# Editing a nanobody against an anti-sigma regulatory factor

Our target is an anti-sigma regulatory factor, a serine/threonine protein kinase from Promicromonosporaceae.

Target sequence: MIVRRELDAAPSAVDEVLELVDGLTAGLGETVAFDLRLACEEIFVNIVSYAYPGGTGRASLTWEHDPVARRVTVTFEDSGIPFNPLDQPAPDLGVPIAEREIGGLGIVMARQRVDEMRYERAHGRNVLTLVKECRA

Starting nanobody, numbered sequentially along the chain: QVKLQQSGGGLVQPGGSLRLSCAASESVIRNSNVGWYRQAPGNQRELVATISRRGLPFYADSVKGRFTISRDNAKNTVYLQMNNLEPGDTAVYYCNLNAALGPYEATDYWGQGTQVTVSS

The predicted pose of the binder on its target:
Amino acid sequence: MIVRRELDAAPSAVDEVLELVDGLTAGLGETVAFDLRLACEEIFVNIVSYAYPGGTGRASLTWEHDPVARRVTVTFEDSGIPFNPLDQPAPDLGVPIAEREIGGLGIVMARQRVDEMRYERAHGRNVLTLVKECRA
Amino acid sequence: QVKLQQSGGGLVQPGGSLRLSCAASESVIRNSNVGWYRQAPGNQRELVATISRRGLPFYADSVKGRFTISRDNAKNTVYLQMNNLEPGDTAVYYCNLNAALGPYEATDYWGQGTQVTVSS
Repeated sequence: MIVRRELDAAPSAVDEVLELVDGLTAGLGETVAFDLRLACEEIFVNIVSYAYPGGTGRASLTWEHDPVARRVTVTFEDSGIPFNPLDQPAPDLGVPIAEREIGGLGIVMARQRVDEMRYERAHGRNVLTLVKECRA
Repeated sequence: QVKLQQSGGGLVQPGGSLRLSCAASESVIRNSNVGWYRQAPGNQRELVATISRRGLPFYADSVKGRFTISRDNAKNTVYLQMNNLEPGDTAVYYCNLNAALGPYEATDYWGQGTQVTVSS
């Protein structure tokens, strides 16, 4: 099963992403649904925050579920400036947690919830892929 | 070390309400994913409700519309408001805090557990 969605890279689209993920994870178990929801939230918020500085843009989400392999692959794409969230500086741990940069914390948390996360810059697009195994 | 102190459980009749609280020993709730899990005797621990560090809630189907998760960053506390309780909600409830206190991973912290009993 493959589903593709085009989205505004805007805060108003976060709920749309989460509603889509909630629908697509139905029947995969609540732990898998929560993990994918959390990872997709953090990834999409990074796109909203960093892909189009001073402007607006579009993003796409591609959802691939292979029930035989028991695997979900989610791919986010945007045409913003090059930005690899996996290669960003660690949060400044010398400040109180409440004052730390949100984006760096979110990617650490997202990576913990999935089995693979990778980034590439291709054909003028940022492409971020995550893989979640849905094994019992 | 982050410590989580739970309160607010107890015995209630069907249709009743309870509010669970979970206070963190450090000012960490603001940038953490927090949630509530429950475990009935003989069952595995199951997810009940979570609220992301950005304030977005997730609910298990069995509690949707009846339970509300919230947090108060100033009090460093997360809450679970449980309405219209049913005997099937009887369990030990655990709060969970997932916090990135290091540069490379988030760590799970668990509360001590709070018994909720819904007796017919």

Every structure and every shift in binding here is a computational prediction, unconfirmed by measurement.

## Round 1: R54H, L56E, L101S, Y104F

We begin with R54H, L56E, L101S and Y104F. Against the parent sequence, our best design so far, predicted binding is judged far worse. In the parent's CDR2, R54 forms a salt bridge with target E42, and L56 rests against target L18 and E41. The variant cannot be placed reliably, but removing a positive charge and adding a negative one plausibly suits this acidic patch poorly.

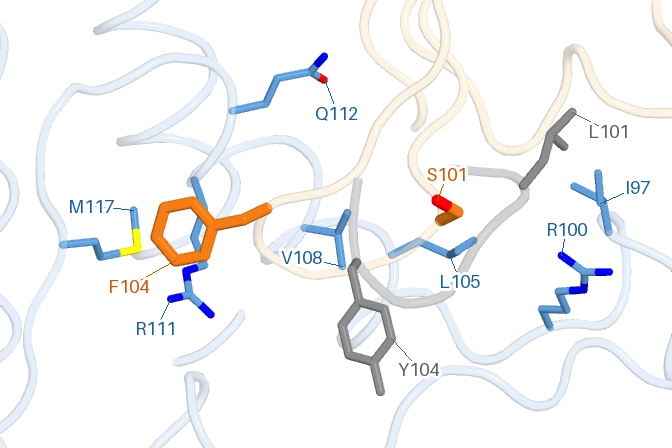
Y104F and L101S, laid onto the parent's pose near target I97, R100 and V108, with old side chains gray, new ones orange and target residues blue. Dashes in these pictures mark polar contacts in a single prediction; the discussion ignores those that don't recur across predictions.

## Round 2: N33G, A99Y

With N33G and A99Y, predicted engagement with the target fades sharply. N33 in CDR1 lies against target L38, while A99 in CDR3 grazes target M109. Glycine removes a side chain and tyrosine adds bulk, but without a dependable model of the complex we cannot say which matters.

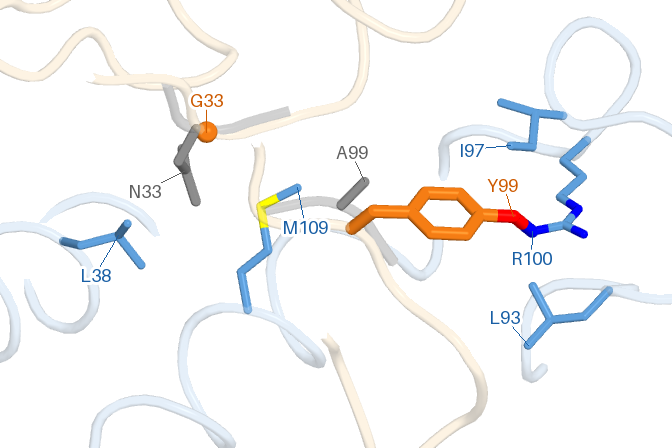
A99Y and N33G, with target L38, I97 and M109.

## Round 3: R54H, F58V

R54H and F58V are expected to leave the complex about as strong as before. Histidine trades the salt bridge to target E42 for a hydrogen bond and still touches target E41 and V45. Valine keeps F58's contact with target R37 but loses A33 and F34. Apparently neither that salt bridge nor the ring at 58 is essential. We keep the parent sequence.

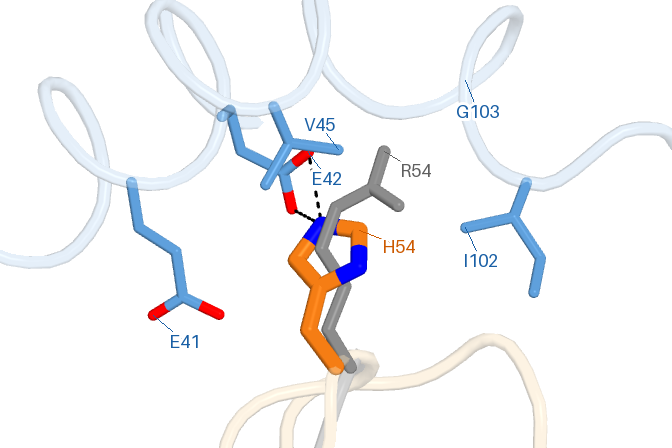
R54H beside target E41, E42 and V45.

## Round 4: R54Y, N98F, L101V

The prediction for R54Y, N98F and L101V, in short: an improvement. Y54 gives up arginine's salt bridge, lies across target E41, E42 and V45, and hydrogen-bonds to E42. In CDR3, N98's hydrogen bond to target Q112 gives way to a phenyl ring nestled among target L38, M109, Q112 and R113. Position 101 has no stable contact before or after.

Burying that ring against nonpolar surface may explain the gain, though no edit is isolated. This becomes the parent sequence.

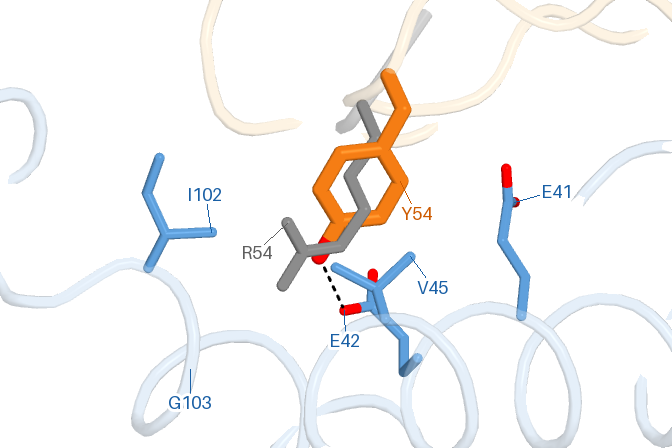
R54Y, with target E41, E42, V45 and I102.

## Round 5: L56S, A99I

L56S with A99I is a gain for predicted binding. Leucine 56 leans on target V14 and L18, whereas serine hydrogen-bonds to target E41. Alanine 99 only brushes target M109, whereas isoleucine reaches target I97. A hydroxyl meets a carboxylate and a nonpolar side chain meets its like, so either edit could help. Both go into the parent sequence.

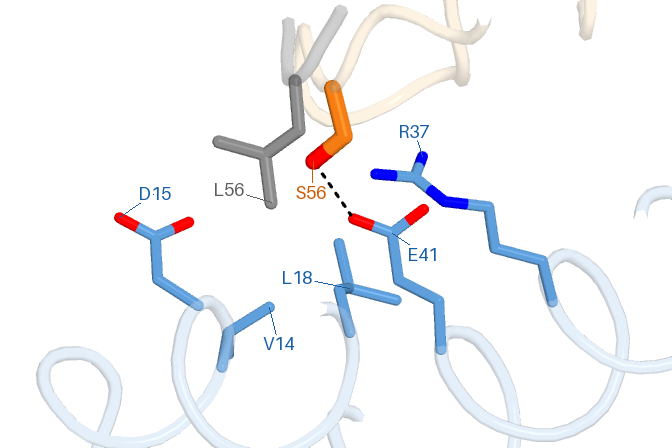
L56S among target V14, L18 and E41.

## Round 6: S27N, S52L, Y54S, V101S

For S27N, S52L, Y54S and V101S, computed affinity points steeply down. Leucine 52 presses against target F34, L38 and E41 but cannot supply serine's hydrogen bond to E41. S54 bonds to target E41, yet loses tyrosine's hold on E42 and V45. Binder positions 27 and 101 remain peripheral, so the CDR2 edits are the likelier cause.

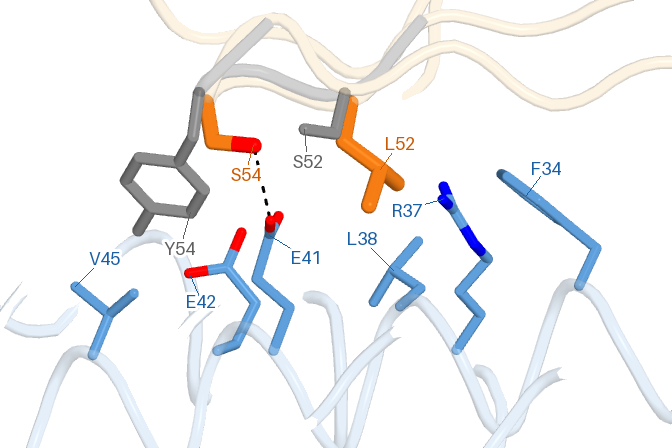
S52L and Y54S, facing target L38, E41, E42 and V45.

## Round 7: R30G, Y54R, P57V, E105K

Next we compare R30G, Y54R, P57V and E105K with the parent sequence, and modelled binding comes out worse. Arginine 54 recovers its salt bridge with target E42, and V57 keeps the backbone hydrogen bond to target R37. G30 loses a glancing contact with target I102, position 105 stays marginal, and binder F58 slips off target F34. These contacts offer no clear explanation, but restoring a salt bridge evidently guarantees nothing.

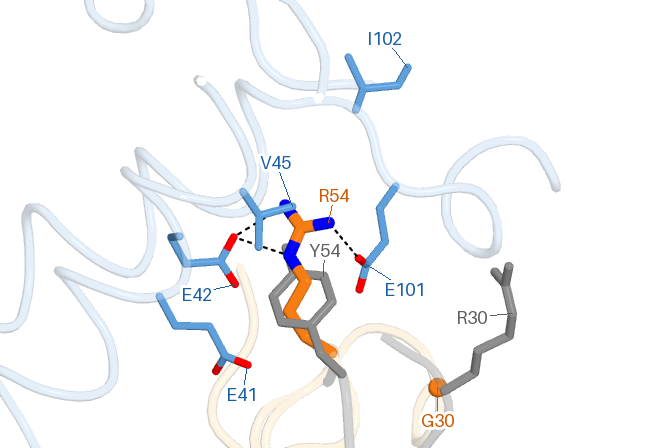
Y54R and R30G, with target E41, E42, V45 and I102.

## Round 8: P57E, F58R, P103I, E105N

With P57E, F58R, P103I and E105N, predicted engagement stays roughly steady. R58 retains phenylalanine's contacts with target F34 and R37 and adds salt bridges to target D22 and E30, but sits near R37's positive charge. E57 preserves the backbone bond. I103 settles against target A90, while binder I99 loses target I97. Gains and costs may cancel, and the parent sequence stands.

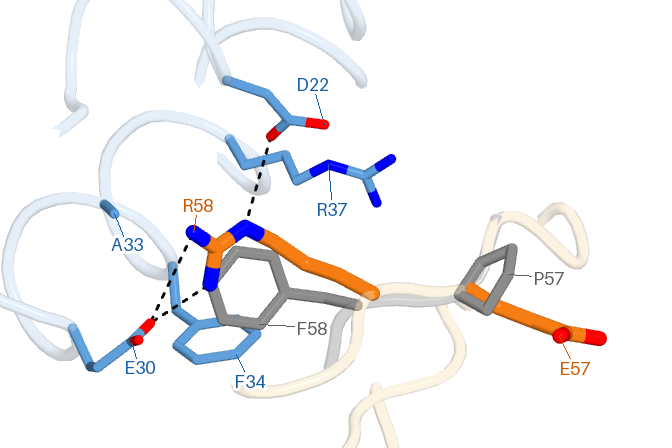
F58R and P57E near target D22, E30, F34 and R37.

## Round 9: Y54K, S56W, I99Y

Y54K, S56W and I99Y are expected to weaken the complex greatly. Despite its charge, lysine 54 forms no salt bridge and only skims the surface tyrosine covers. Tryptophan 56 spreads over target V14, L18 and E41, bonding to D15 instead of E41. Y99 still meets target I97. The loosened hold around the target's glutamates probably outweighs what tryptophan adds.

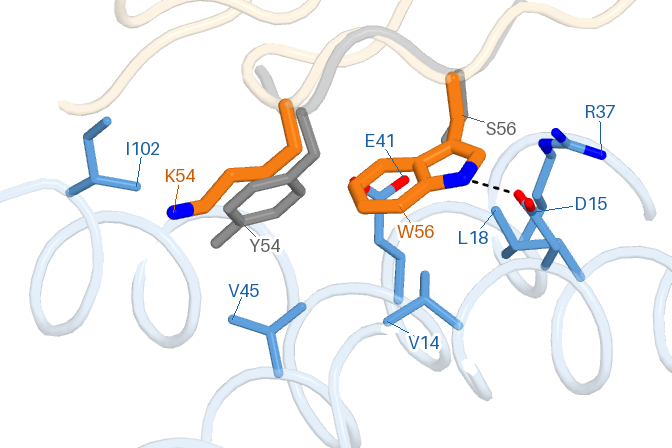
S56W and Y54K, with target D15, L18, E41 and V45.

## Round 10: S27Q, R53D, S56E

S27Q, R53D and S56E add up to a predicted setback. Consider what R53 does in the parent: it forms a salt bridge with target E42, bonds to the backbone of target I102, and lies along I102 and M109. Aspartate loses all of this and puts a negative charge beside E42. E56 likewise drops serine's hydrogen bond and approaches target D15. Position 27 changes little, so lost bonds and repulsion are the natural reading.

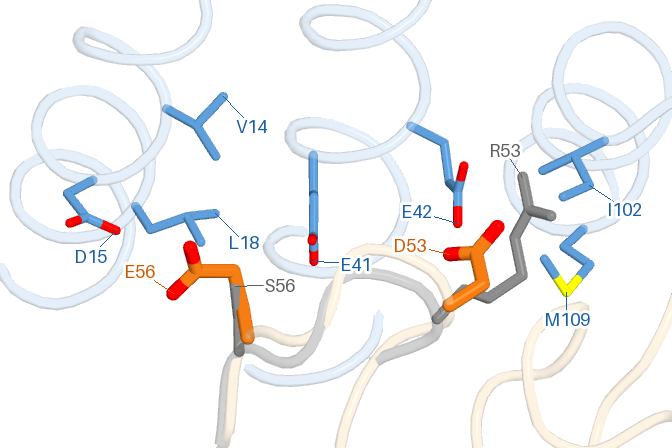
S56E and R53D beside target D15, E41, E42 and I102.

## Round 11: R53N, P57N, I99T

Together, R53N, P57N and I99T are a loss for modelled binding. Asparagine 53 touches target M109 but forfeits arginine's bonds to target E42 and I102. Threonine 99 lets go of target I97, while N57 maintains the backbone bond. No repelling charge is added this time, so missing contacts at 53, at 99 or at both seem enough to hurt.

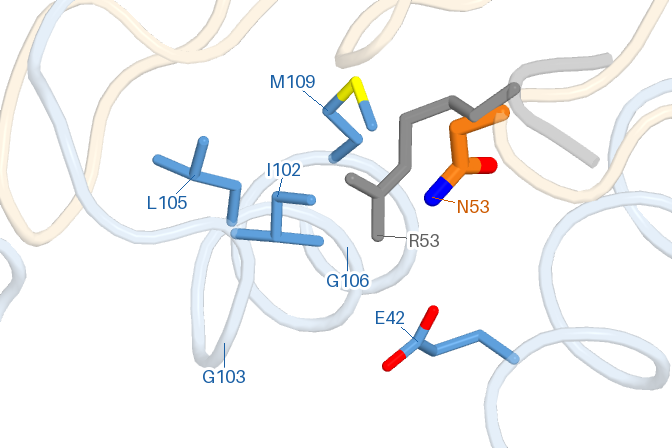
R53N, with target E42, I102 and M109.

## Round 12: Y54F, A100V, G102D

For Y54F, A100V and G102D, computed affinity is essentially flat. Phenylalanine 54 covers the same target residues as tyrosine, without the hydrogen bond to E42. V100 adds target M109 to alanine's contacts with L105 and V108, and D102 stays at the margin. Perhaps the ring at 54 matters more than its hydroxyl, although valine could be masking a loss. We keep the parent sequence.

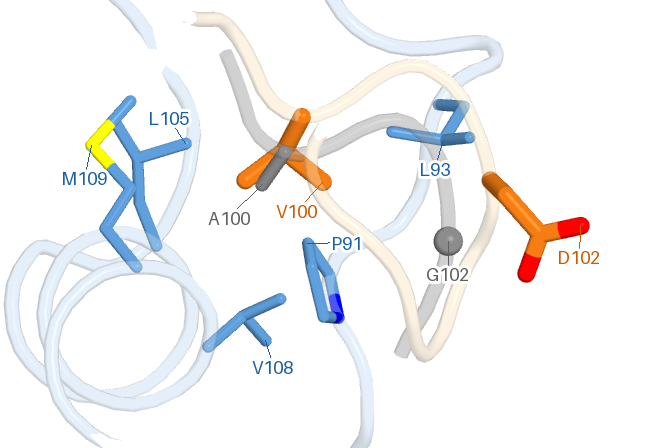
A100V and G102D near target L93, L105, V108 and M109.

## Round 13: S27G, R53S, S56W, F98R

Set against the parent sequence, the variant with S27G, R53S, S56W and F98R is predicted to bind far worse. No trustworthy arrangement emerges, so we reason from what is removed: R53's bonds, S56's bond to target E41, and F98's ring against target L38, M109 and R113. Arginine at 98 might also be repelled by target R113.

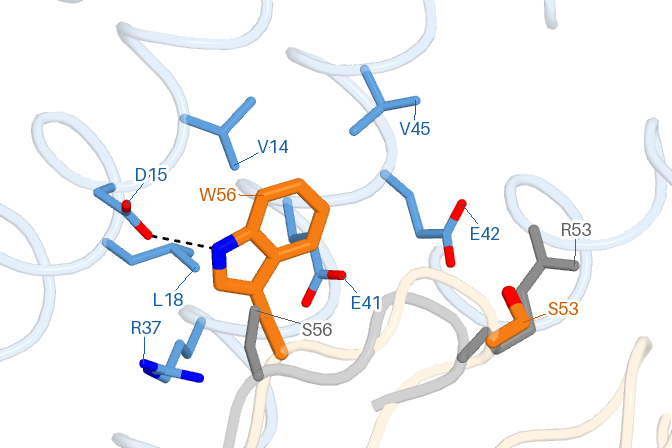
S56W and R53S, with target L18, E41 and E42.

## Round 14: S27N, R53I, Y54S, P103R

With S27N, R53I, Y54S and P103R, engagement is expected to fade. Isoleucine 53 finds target L105 and M109 but cannot make arginine's polar bonds. S54 still bonds to target E42 but no longer reaches V45. R103 gains a salt bridge with target D87 and a bond to the backbone of target Q88, while binder D108 loses its salt bridge with target R113. New contacts at the rim seem unable to repay losses at the centre.

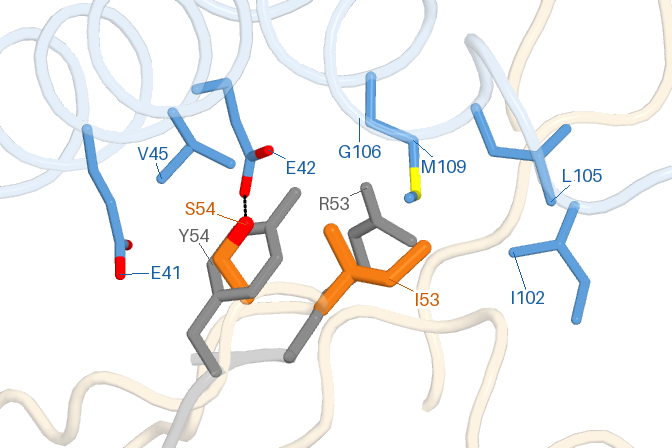
R53I and Y54S, facing target E41, E42, L105 and M109.

## Round 15: V28A, R30Y, V101F, Y104H

V28A, R30Y, V101F and Y104H are expected to leave the strength of the complex about unchanged. Alanine 28 gives up valine's contacts with target I97 and A98. The other edited positions touch the target lightly at most, before and after, which suggests a tolerant periphery. None of these edits is carried forward.

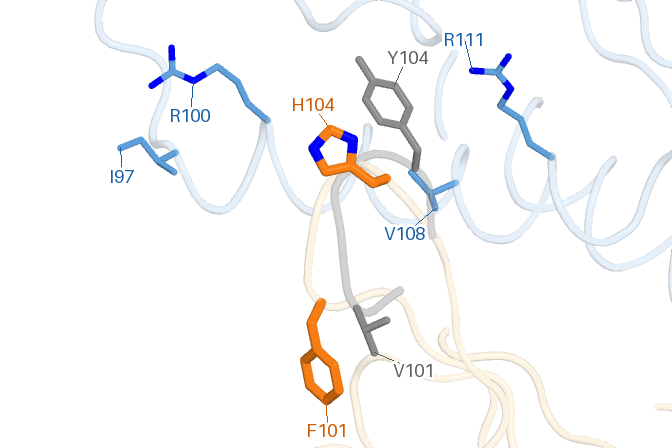
Y104H and V101F, with target I97, R100, V108 and R111.

## Round 16: T50E, S52R, Y54H, G102D

The prediction for T50E, S52R, Y54H and G102D, in brief: a large setback. In the parent, T50 sits against target F34 and S52 bonds to target E41. The variant has no reliable placement. Since H54 and D102 each appear in an earlier neutral variant, suspicion falls on the long, charged side chains at 50 and 52, where room may be limited.

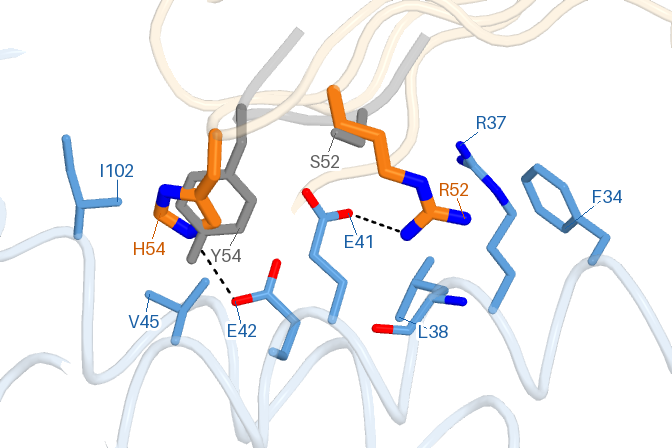
Y54H and S52R near target F34, L38, E41 and E42.

## Round 17: N33Y, P57T, G102S, E105G

N33Y, P57T, G102S and E105G make a gain for predicted binding. Asparagine 33 touches target F34 and L38; tyrosine keeps L38, extends to M109 and E42, and hydrogen-bonds to E42. T57 retains the backbone bond to target R37, and binder positions 102 and 105 remain marginal. Tyrosine suits this mixed nonpolar and acidic surface and is a plausible contributor, though it is never tested alone. All four edits are kept.

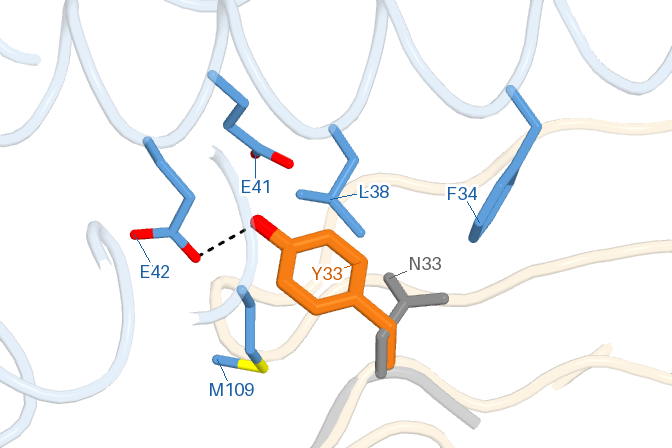
N33Y among target F34, L38, E42 and M109.

## The resulting design

Our best design carries N33Y, R54Y, L56S, P57T, N98F, A99I, L101V, G102S and E105G. It is predicted to bind far better than the starting nanobody, and its interface is modelled with confidence.

Final sequence: QVKLQQSGGGLVQPGGSLRLSCAASESVIRNSYVGWYRQAPGNQRELVATISRYGSTFYADSVKGRFTISRDNAKNTVYLQMNNLEPGDTAVYYCNLFIAVSPYGATDYWGQGTQVTVSS

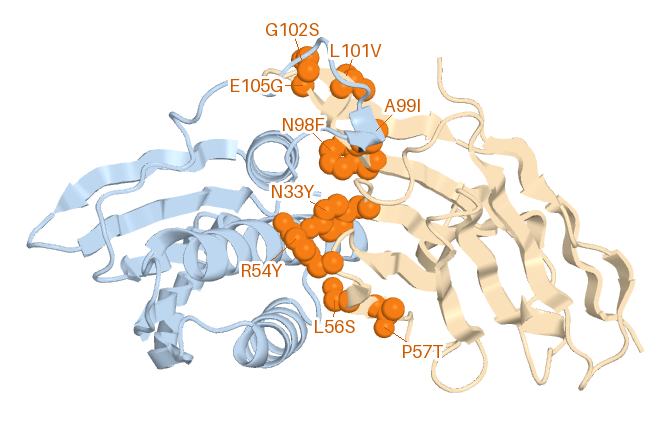
The whole final complex, with the target pale blue, the binder pale orange and side chains that differ from the start as orange spheres.

## What this target wants from a binder

Because the edits come in groups, preferences at single positions are inferences. Around target E41 and E42, the predictions favor hydrogen-bond donors that fit closely. On the binder, that means small serines at 52 and 56 for E41, and arginine at 53 linking E42 to the target's I102 backbone. Every variant that replaces R53 fares worse. Tyrosines at 33 and 54 combine packing with bonds to E42, and phenylalanine may also serve at 54.

Along the target's neighbouring nonpolar surface, the predictions favor hydrophobic CDR3 residues: F98 against target L38 and M109, I99 against target I97, and alanine or valine at 100 against target L105 and V108. Binder position 57 bonds to target R37 through its backbone with every side chain modelled there, and 58 and the loop edges appear to allow variety.

The predictions disfavor acidic residues at binder positions 53 and 56, bulky or charged replacements around 50, 52 and 56, and exchanging the ring at 54 for serine or a positive charge. Even beside this acidic patch, they favor close fit and well-placed hydrogen bonds over added charge alone.